The binder covered a mostly helical surface of a NifU-family SUF system FeS assembly protein from Bacteria candidate phyla. An N-terminal helix, a hydrophobic patch and a neighbouring loop made up the site.

Target: MDDLYRSELMEIYKDPSHHGNLNNPSVVLEKQNAFCGDKLHLSIKIKNNIIEDAKFEGSLCFVSIIGAEFLIEEIIGKTIEEAKKIDQKKLLELINLNLSTSRVACATLTLKALQEALKKYDKKD

Starting binder: SPPPPSEELRALARRKLSYAAYYSDPDGPIEDAQFALFDVIFEGIKLGMTKEEVRAIIREALEEFREDFPDYDELMEIFERALDTMFN

Co-folded model of the target and the binder:
Amino acid sequence: MDDLYRSELMEIYKDPSHHGNLNNPSVVLEKQNAFCGDKLHLSIKIKNNIIEDAKFEGSLCFVSIIGAEFLIEEIIGKTIEEAKKIDQKKLLELINLNLSTSRVACATLTLKALQEALKKYDKKD
Amino acid sequence: SPPPPSEELRALARRKLSYAAYYSDPDGPIEDAQFALFDVIFEGIKLGMTKEEVRAIIREALEEFREDFPDYDELMEIFERALDTMFN
Repeated sequence: MDDLYRSELMEIYKDPSHHGNLNNPSVVLEKQNAFCGDKLHLSIKIKNNIIEDAKFEGSLCFVSIIGAEFLIEEIIGKTIEEAKKIDQKKLLELINLNLSTSRVACATLTLKALQEALKKYDKKD
Repeated sequence: SPPPPSEELRALARRKLSYAAYYSDPDGPIEDAQFALFDVIFEGIKLGMTKEEVRAIIREALEEFREDFPDYDELMEIFERALDTMFN
């Protein structure tokens, strides 16, 4: 990993811009990674079929926080349909880290939560 | 009774570095080790420990696994920079 990139990721980890909990979300989902013990709470605000905002919190490792931050940056402003097309390959390309198998599970925890949250939102009513 | 913060962090450091040394990809033990170090530094901050307390504990754990990391000197440099960054 490049030294400049490492420093950028450390600054994100220290003060993640999408960390928190939305006051009036359209959908909420909690997810645990049974393998590493990470616990995630994802809240998403959807308006006119567009993801307006999203925030995450929980007990998360470095790679999980980076994964959440990059994913949320990617989905804000997209339609639900566009956000559903984001897969593991795309997220791992955005993160650009050399990850072991267990760290891939950490990196994609928020993606799995997003996918389930959008399914839950579609099934509402 | 719960262990004191220093013992809790020491146990975490050993567990995380052991996993990085033992279960990492063949090409990436330093990559897993650096992520482990970031996690341990952050836990030390959450426990309210000082930078010097965290440094001492993690250096001890790194020395314990010195022979398990081929790029130990690079890993030590990564650790020291991460420690400074996260405590600033």

All structures and binding effects described here were predicted, not measured.

## Mutant 1: A36R+F42L

Binder Ala36 grazed target Arg103, and Phe42 rested on target Tyr13. The predicted verdict was detrimental. Leu42 still reached Tyr13, but Arg36 brought a positive charge beside Arg103, a plausible source of repulsion.

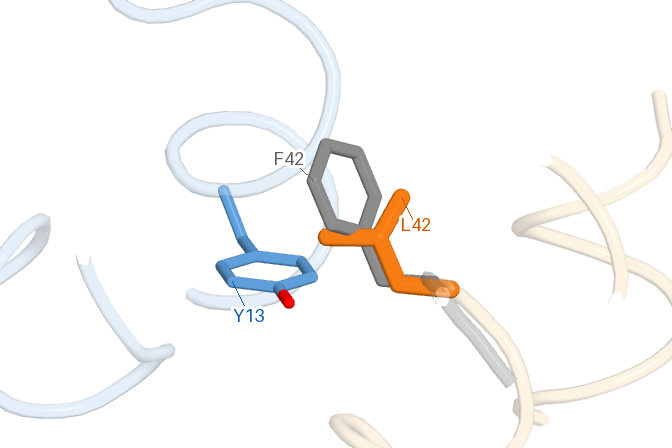
F42L beside target Tyr13, with the old side chain gray, the new one orange and target residues blue. Only one of the repeated predictions is pictured each time, with dashes for its possible hydrogen bonds; the text follows the consensus of the predictions, so the two can differ.

## Mutant 2: Q34G+F35W+A82G

Binder Gln34 hydrogen-bonded to target Arg6, Ala82 touched target Met10, and Phe35 nestled among the target's Phe62, Val63, Leu97, Leu99 and Arg103. The starting design remained much the better predicted binder. The mutant could not be placed reliably; tryptophan may have crowded the patch, or the glycines destabilized their helices.

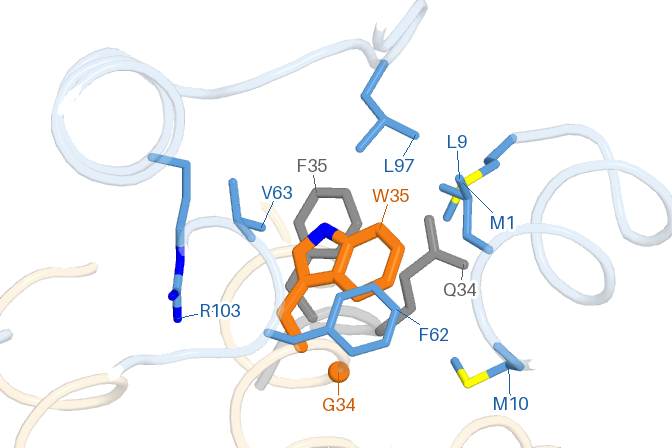
F35W and Q34G near target Met10, Phe62, Val63 and Arg103.

## Mutant 3: F35W+D39V

Beside binder Phe35 in that patch, Asp39 touched target Cys61, hydrogen-bonded to the Phe62 backbone and formed a salt bridge with Arg103. These mutations greatly weakened predicted binding. No dependable complex emerged. Valine could replace neither polar interaction, and tryptophan remained suspect.

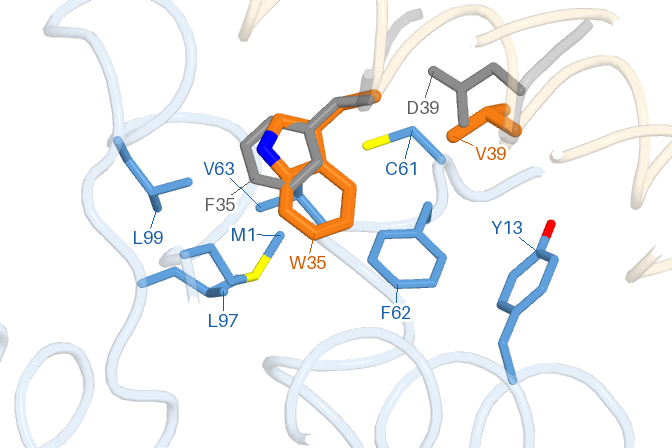
F35W and D39V near target Cys61, Phe62 and Val63.

## Mutant 4: G28F+M86F

Binder Gly28, in a loop, had no lasting contact, while Met86 lay against target Met10 and Tyr13. Grafting on the phenylalanines improved the predicted grip, and both were kept. Phe28 reached target Asn98 and Phe86 retained methionine's partners, probably burying more surface at both ends of the site.

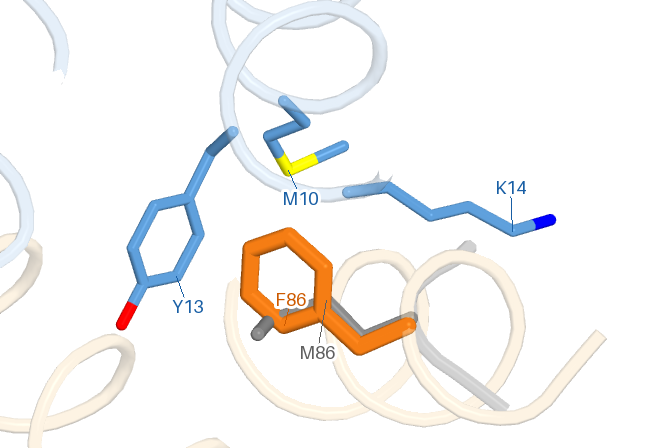
M86F with target Met10, Tyr13 and Lys14.

## Mutant 5: F38D+F42M

On the binder's second helix, Phe38 sat against target Arg6, Met10 and Phe62, with Phe42 on Tyr13. The pair was predicted to be highly detrimental. The binding mode became uncertain, and I suspect the cost of putting a charged aspartate against a largely hydrophobic surface.

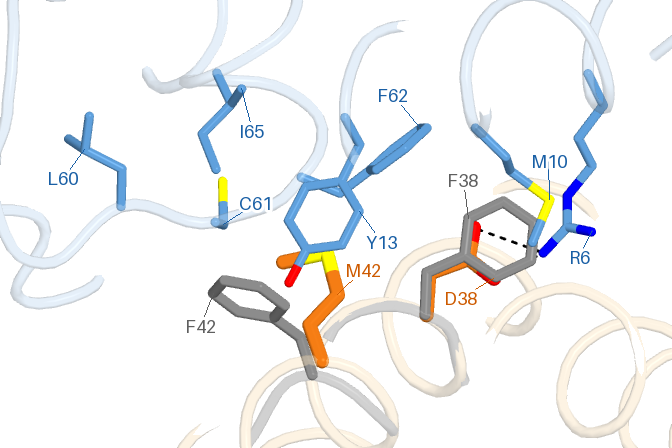
F38D and F42M near target Arg6, Met10, Tyr13 and Phe62.

## Mutant 6: D32E+F86R

Binder Asp32 hydrogen-bonded to target Ser100, and Phe86 covered target Met10 and Tyr13. The best design so far was expected to bind far better than this mutant, which had no convincing placement. Arginine probably suited that nonpolar spot poorly, especially near target Lys14, though the longer glutamate could also have disturbed the hydrogen bond.

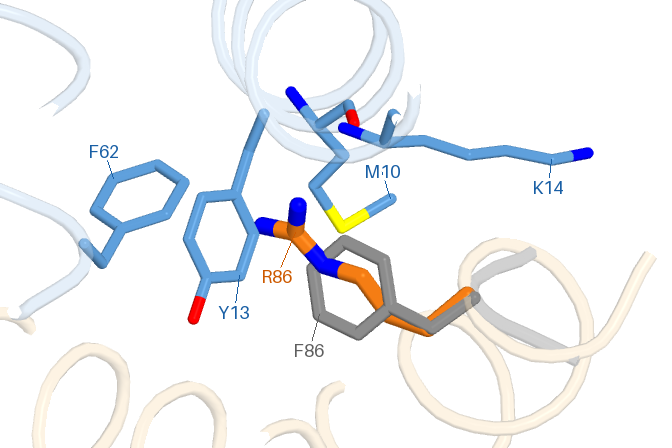
F86R overlaid on the earlier design's pose, with target Met10, Tyr13 and Lys14.

## Mutant 7: F38Y+A82G

Binder Phe38 contacted target Arg6, Met10 and Phe62, while Ala82 now only brushed Met10. The mutations weakened computed binding. Tyr38 kept those partners and added a hydrogen bond to Arg6, but binder Ile78 lost touch with that arginine. Glycine may have loosened the fourth helix, which carries both positions 78 and 82.

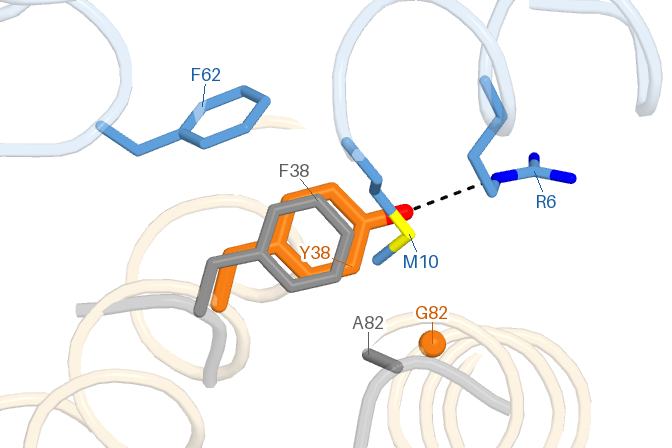
F38Y and A82G with target Arg6, Met10 and Phe62.

## Mutant 8: F35I+F42A

Binder Phe35 filled the patch around target Phe62, Val63 and Leu99, and Phe42 met target Tyr13. Substituting both sharply loosened the modelled grip, leaving no trustworthy pose. The smaller side chains presumably left gaps at two hydrophobic contacts.

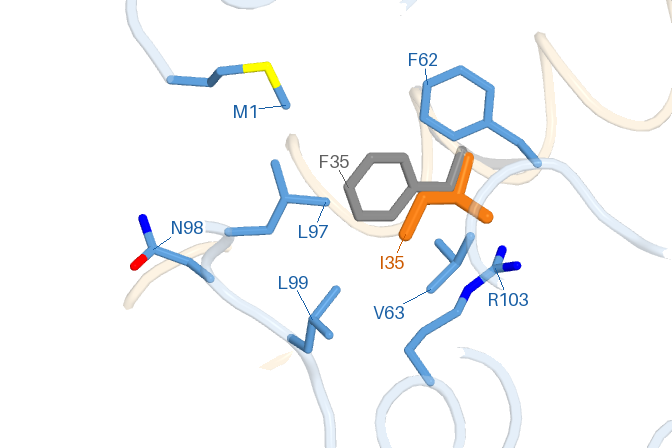
F35I overlaid on the earlier design's pose, with target Phe62, Val63, Leu99 and Arg103.

## Mutant 9: Y19F+D25E+T85F

Binder Tyr19 and Asp25 skimmed target Ser102 and Ser100, respectively. Thr85 touched target Met10 and made a backbone hydrogen bond with Lys14. The predicted effect was beneficial, and all three were carried forward. Phe19 met the target's Phe35 and Ser102, Glu25 hydrogen-bonded to target Thr101, and Phe85 spread across target Met10, Glu11 and Lys14. Any of these longer or more hydrophobic side chains could have helped.

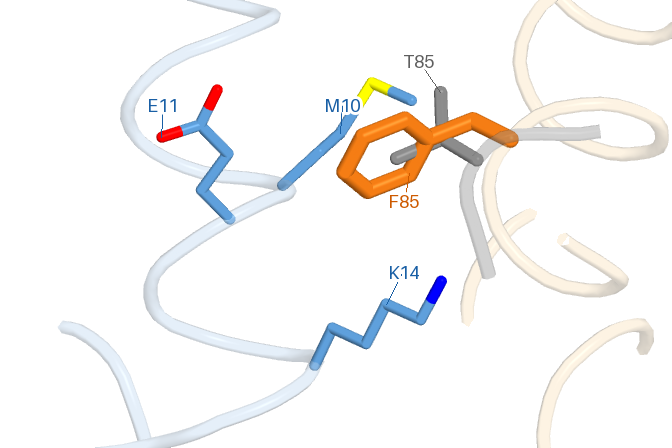
T85F with target Met10, Glu11 and Lys14.

## Mutant 10: F42M+P70D+N88Q

Binder Phe42 leaned on target Tyr13, Pro70 had no stable contact, and Asn88 made a backbone hydrogen bond with target Lys14. The mutant was predicted to outperform the best design so far, and replaced it. The mutated positions kept the same contacts, but binder Phe38 and Asp39 now also engaged Tyr13. Flexible methionine perhaps let that ring settle closer, which would point to F38D as the problem in mutant 5.

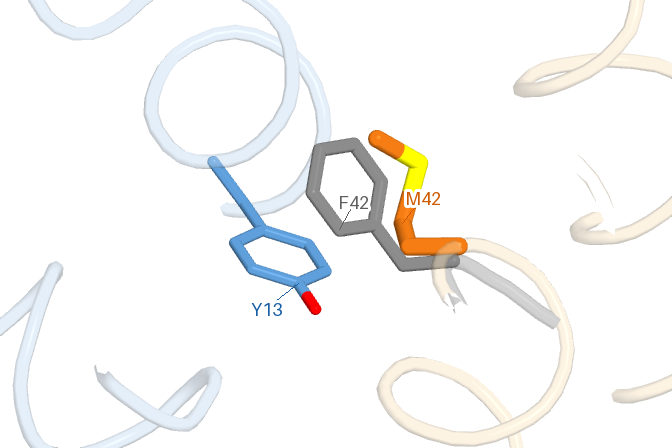
F42M beside target Tyr13.

## Mutant 11: E31S+D32N+F38L+A82V

Binder Glu31 lightly touched target Met1 and Asn98, and Asp32 bonded to target Ser100 and Arg103. Phe38 spanned target Arg6, Met10, Tyr13 and Phe62, with Ala82 just reaching Met10. Predicted binding became much weaker. The binder shifted, Asn32 lost aspartate's hydrogen bonds and salt bridge, and Leu38 missed Arg6. Ser31 and Val82 offered little in return, so several losses probably added up.

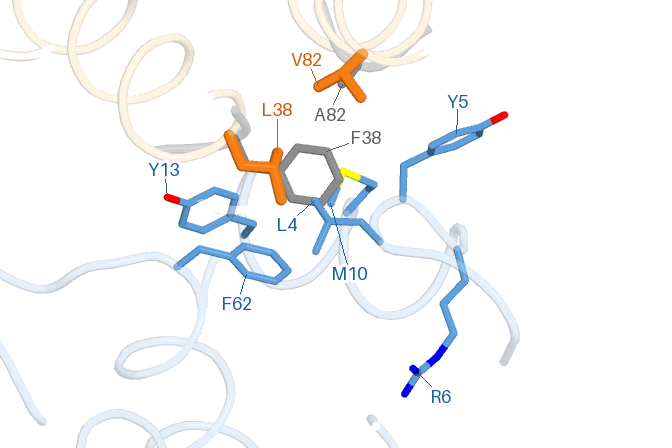
F38L and A82V near target Tyr5, Arg6, Met10, Tyr13 and Phe62.

## Mutant 12: D39V+R81Q

Binder Asp39 engaged target Tyr13, Cys61, Phe62 and Arg103, while Arg81 formed a salt bridge with target Asp3. Introducing the pair greatly loosened the predicted hold, and no credible arrangement was found. Both salt bridges had lost their binder charge. A second setback involving D39V suggested that the carboxylate mattered, although it was never changed alone.

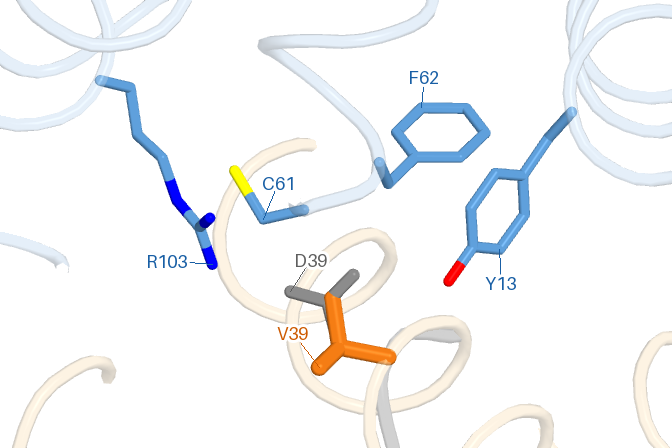
D39V overlaid on the earlier design's pose, with target Tyr13, Cys61, Phe62 and Arg103.

## Mutant 13: S24N+A36E+F86L+Q88M

Binder Ser24 and Ala36 grazed target Ser100 and Arg103, respectively. Phe86 covered target Met10, Tyr13 and Lys14, and Gln88 made a backbone hydrogen bond with Lys14. The computed result was unfavorable. Asn24 gained a hydrogen bond to Ser100, Glu36 paired with Arg103, and Met88 kept the backbone bond. Leu86, however, scarcely reached the ring's former partners, a loss that may have outweighed the polar gains.

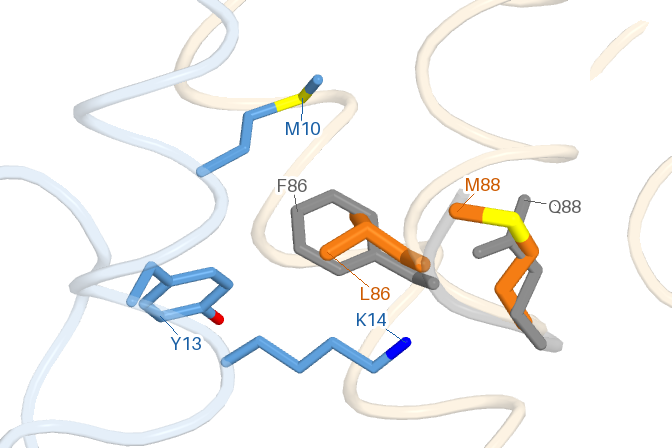
F86L and Q88M with target Met10, Tyr13 and Lys14.

## Mutant 14: F19M+A82L

Binder Phe19 rested on target Ser102, and Ala82 lay at the edge of target Met10. The best design so far remained by far the better binder in the prediction. Met19 traded Ser102 for the target's Phe35, and Leu82 pressed on Met10, but binder Ile78, Arg81 and Gln88 all lost interactions. Leucine may have wedged the fourth helix away from the target.

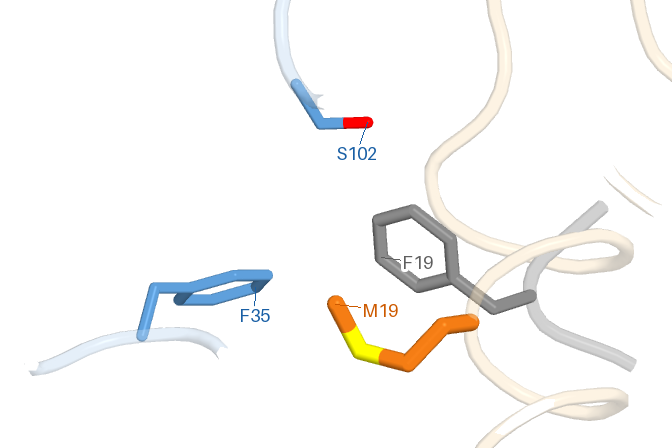
F19M with target Phe35 and Ser102.

## Mutant 15: F19S+F38L+F85I

These binder rings touched target Ser102 (Phe19), the surface around target Arg6 and Met10 (Phe38), and target Met10, Glu11 and Lys14 (Phe85). Replacing them weakened predicted binding. Ser19 made no lasting contact, Leu38 again missed Arg6, and Ile85 exchanged its packing against Lys14 for target Ser7. The smaller side chains probably covered less surface.

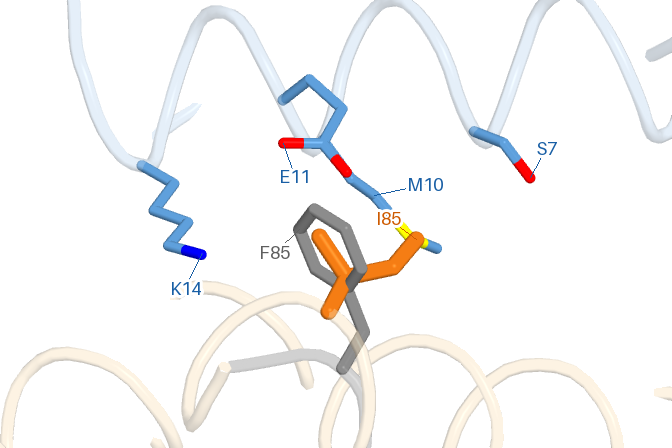
F85I with target Ser7, Met10, Glu11 and Lys14.

## Mutant 16: E25I+F86V

Binder Glu25 hydrogen-bonded to target Thr101, and Phe86 lay over target Met10, Tyr13 and Lys14. The changes greatly loosened the modelled grip. The binder adopted a different pose, with Ile25 against target Val63 and Arg103 and Val86 out of contact. Losing an anchor at each end probably let it move.

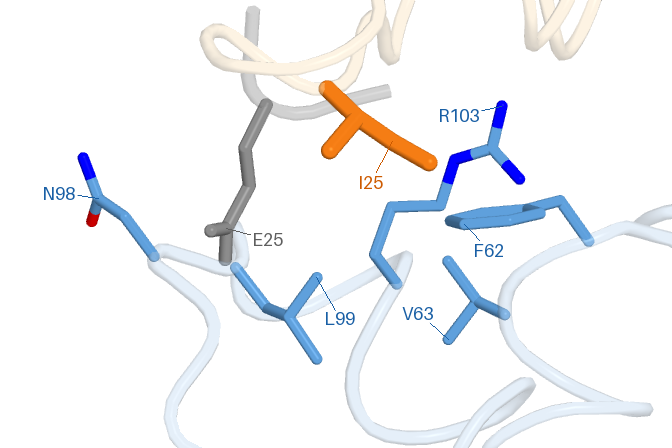
E25I with the two binders superimposed, near target Val63, Leu99 and Arg103.

## Mutant 17: Y23N+E31Q

Binder Tyr23 had no persistent contact, and Glu31 only brushed target Met1 and Asn98. The prediction was favorable, and both mutations were retained. Asn23 stayed clear of the target, while Gln31 hydrogen-bonded to the Asn98 backbone and binder Glu25 gained a bond to the target's Thr101 backbone. Glutamine's amide can donate a hydrogen bond where glutamate cannot, which may explain the gain.

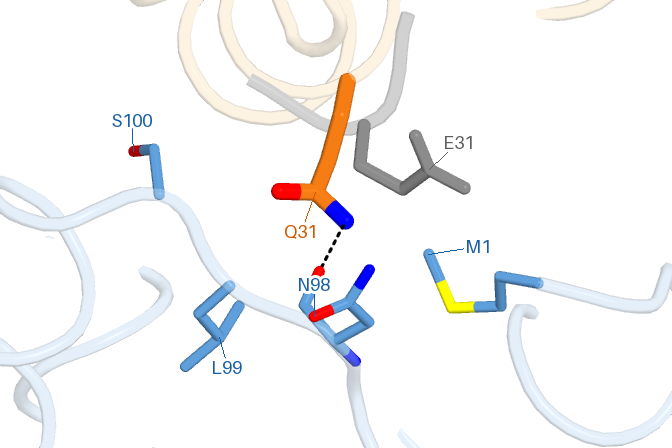
E31Q with target Met1, Asn98, Leu99 and Ser100.

## Mutant 18: P5A+F38Y+A61V+I78E

Binder Pro5 and Ala61 had no stable target contacts. Phe38 spanned target Arg6, Met10, Tyr13 and Phe62, and Ile78 also touched Arg6. This mutant was predicted to outperform the best design so far, and was kept. Ala5 and Val61 stayed out of contact, while Tyr38 hydrogen-bonded to Arg6 and Glu78 formed a salt bridge with it. F38Y had accompanied a loss in mutant 7, so its value may depend on its neighbours, here Glu78 and an intact Ala82.

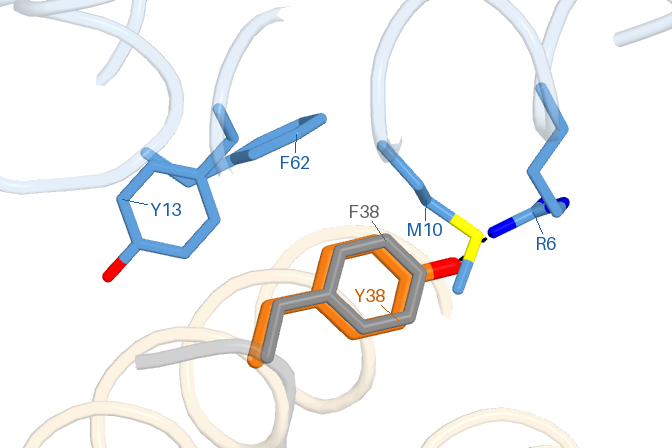
F38Y with target Arg6, Met10, Tyr13 and Phe62.

## The final design

Mutant 18, which accumulated the mutations of mutants 4, 9, 10 and 17, was the best overall. It had a confidently modelled interface and was predicted to bind far better than the start.

Final binder: SPPPASEELRALARRKLSFAAYNSEPDFPIQDAQFALYDVIMEGIKLGMTKEEVRAIIREVLEEFREDFDDYDELMEEFERALDFFFQ

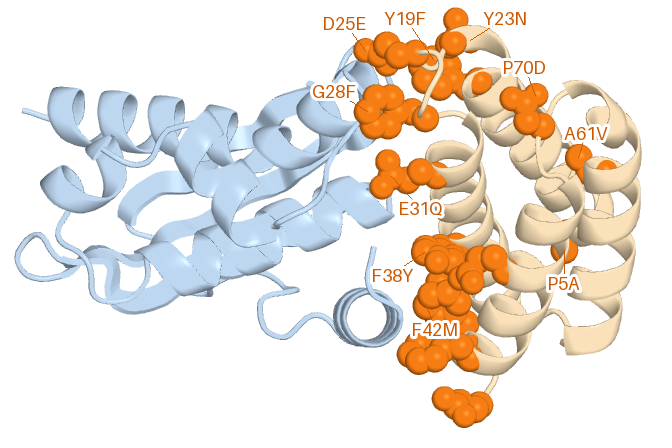
The final complex, with the target pale blue, the binder pale orange and side chains differing from the start as orange spheres.

## What the target wanted

Mutations always came in groups, so preferences at single positions remain inferences. The predictions favored a hydrophobic centre, with binder Phe35 against target Phe62, Val63 and Leu99, an aromatic ring at position 38, and methionine at 42 beside target Tyr13. They also favored phenylalanines at binder positions 85 and 86 around target Met10, and at 19 and 28 beside target Ser102 and the Asn98 to Ser100 loop.

Around this centre, they favored well-matched polar groups: binder Asp39 for target Tyr13 and the Phe62 backbone, Glu25, Gln31 and Asp32 for the target's loop and Thr101, and Gln34, Tyr38 and Glu78 for target Arg6.

The predictions argued against resizing binder Phe35, shrinking or charging the rings at 38 and 86, removing the carboxylate at 39, or placing a positive charge near target Arg103. Alanine appeared to suit binder position 82, since mutants carrying glycine, valine or leucine there all had weaker predicted binding.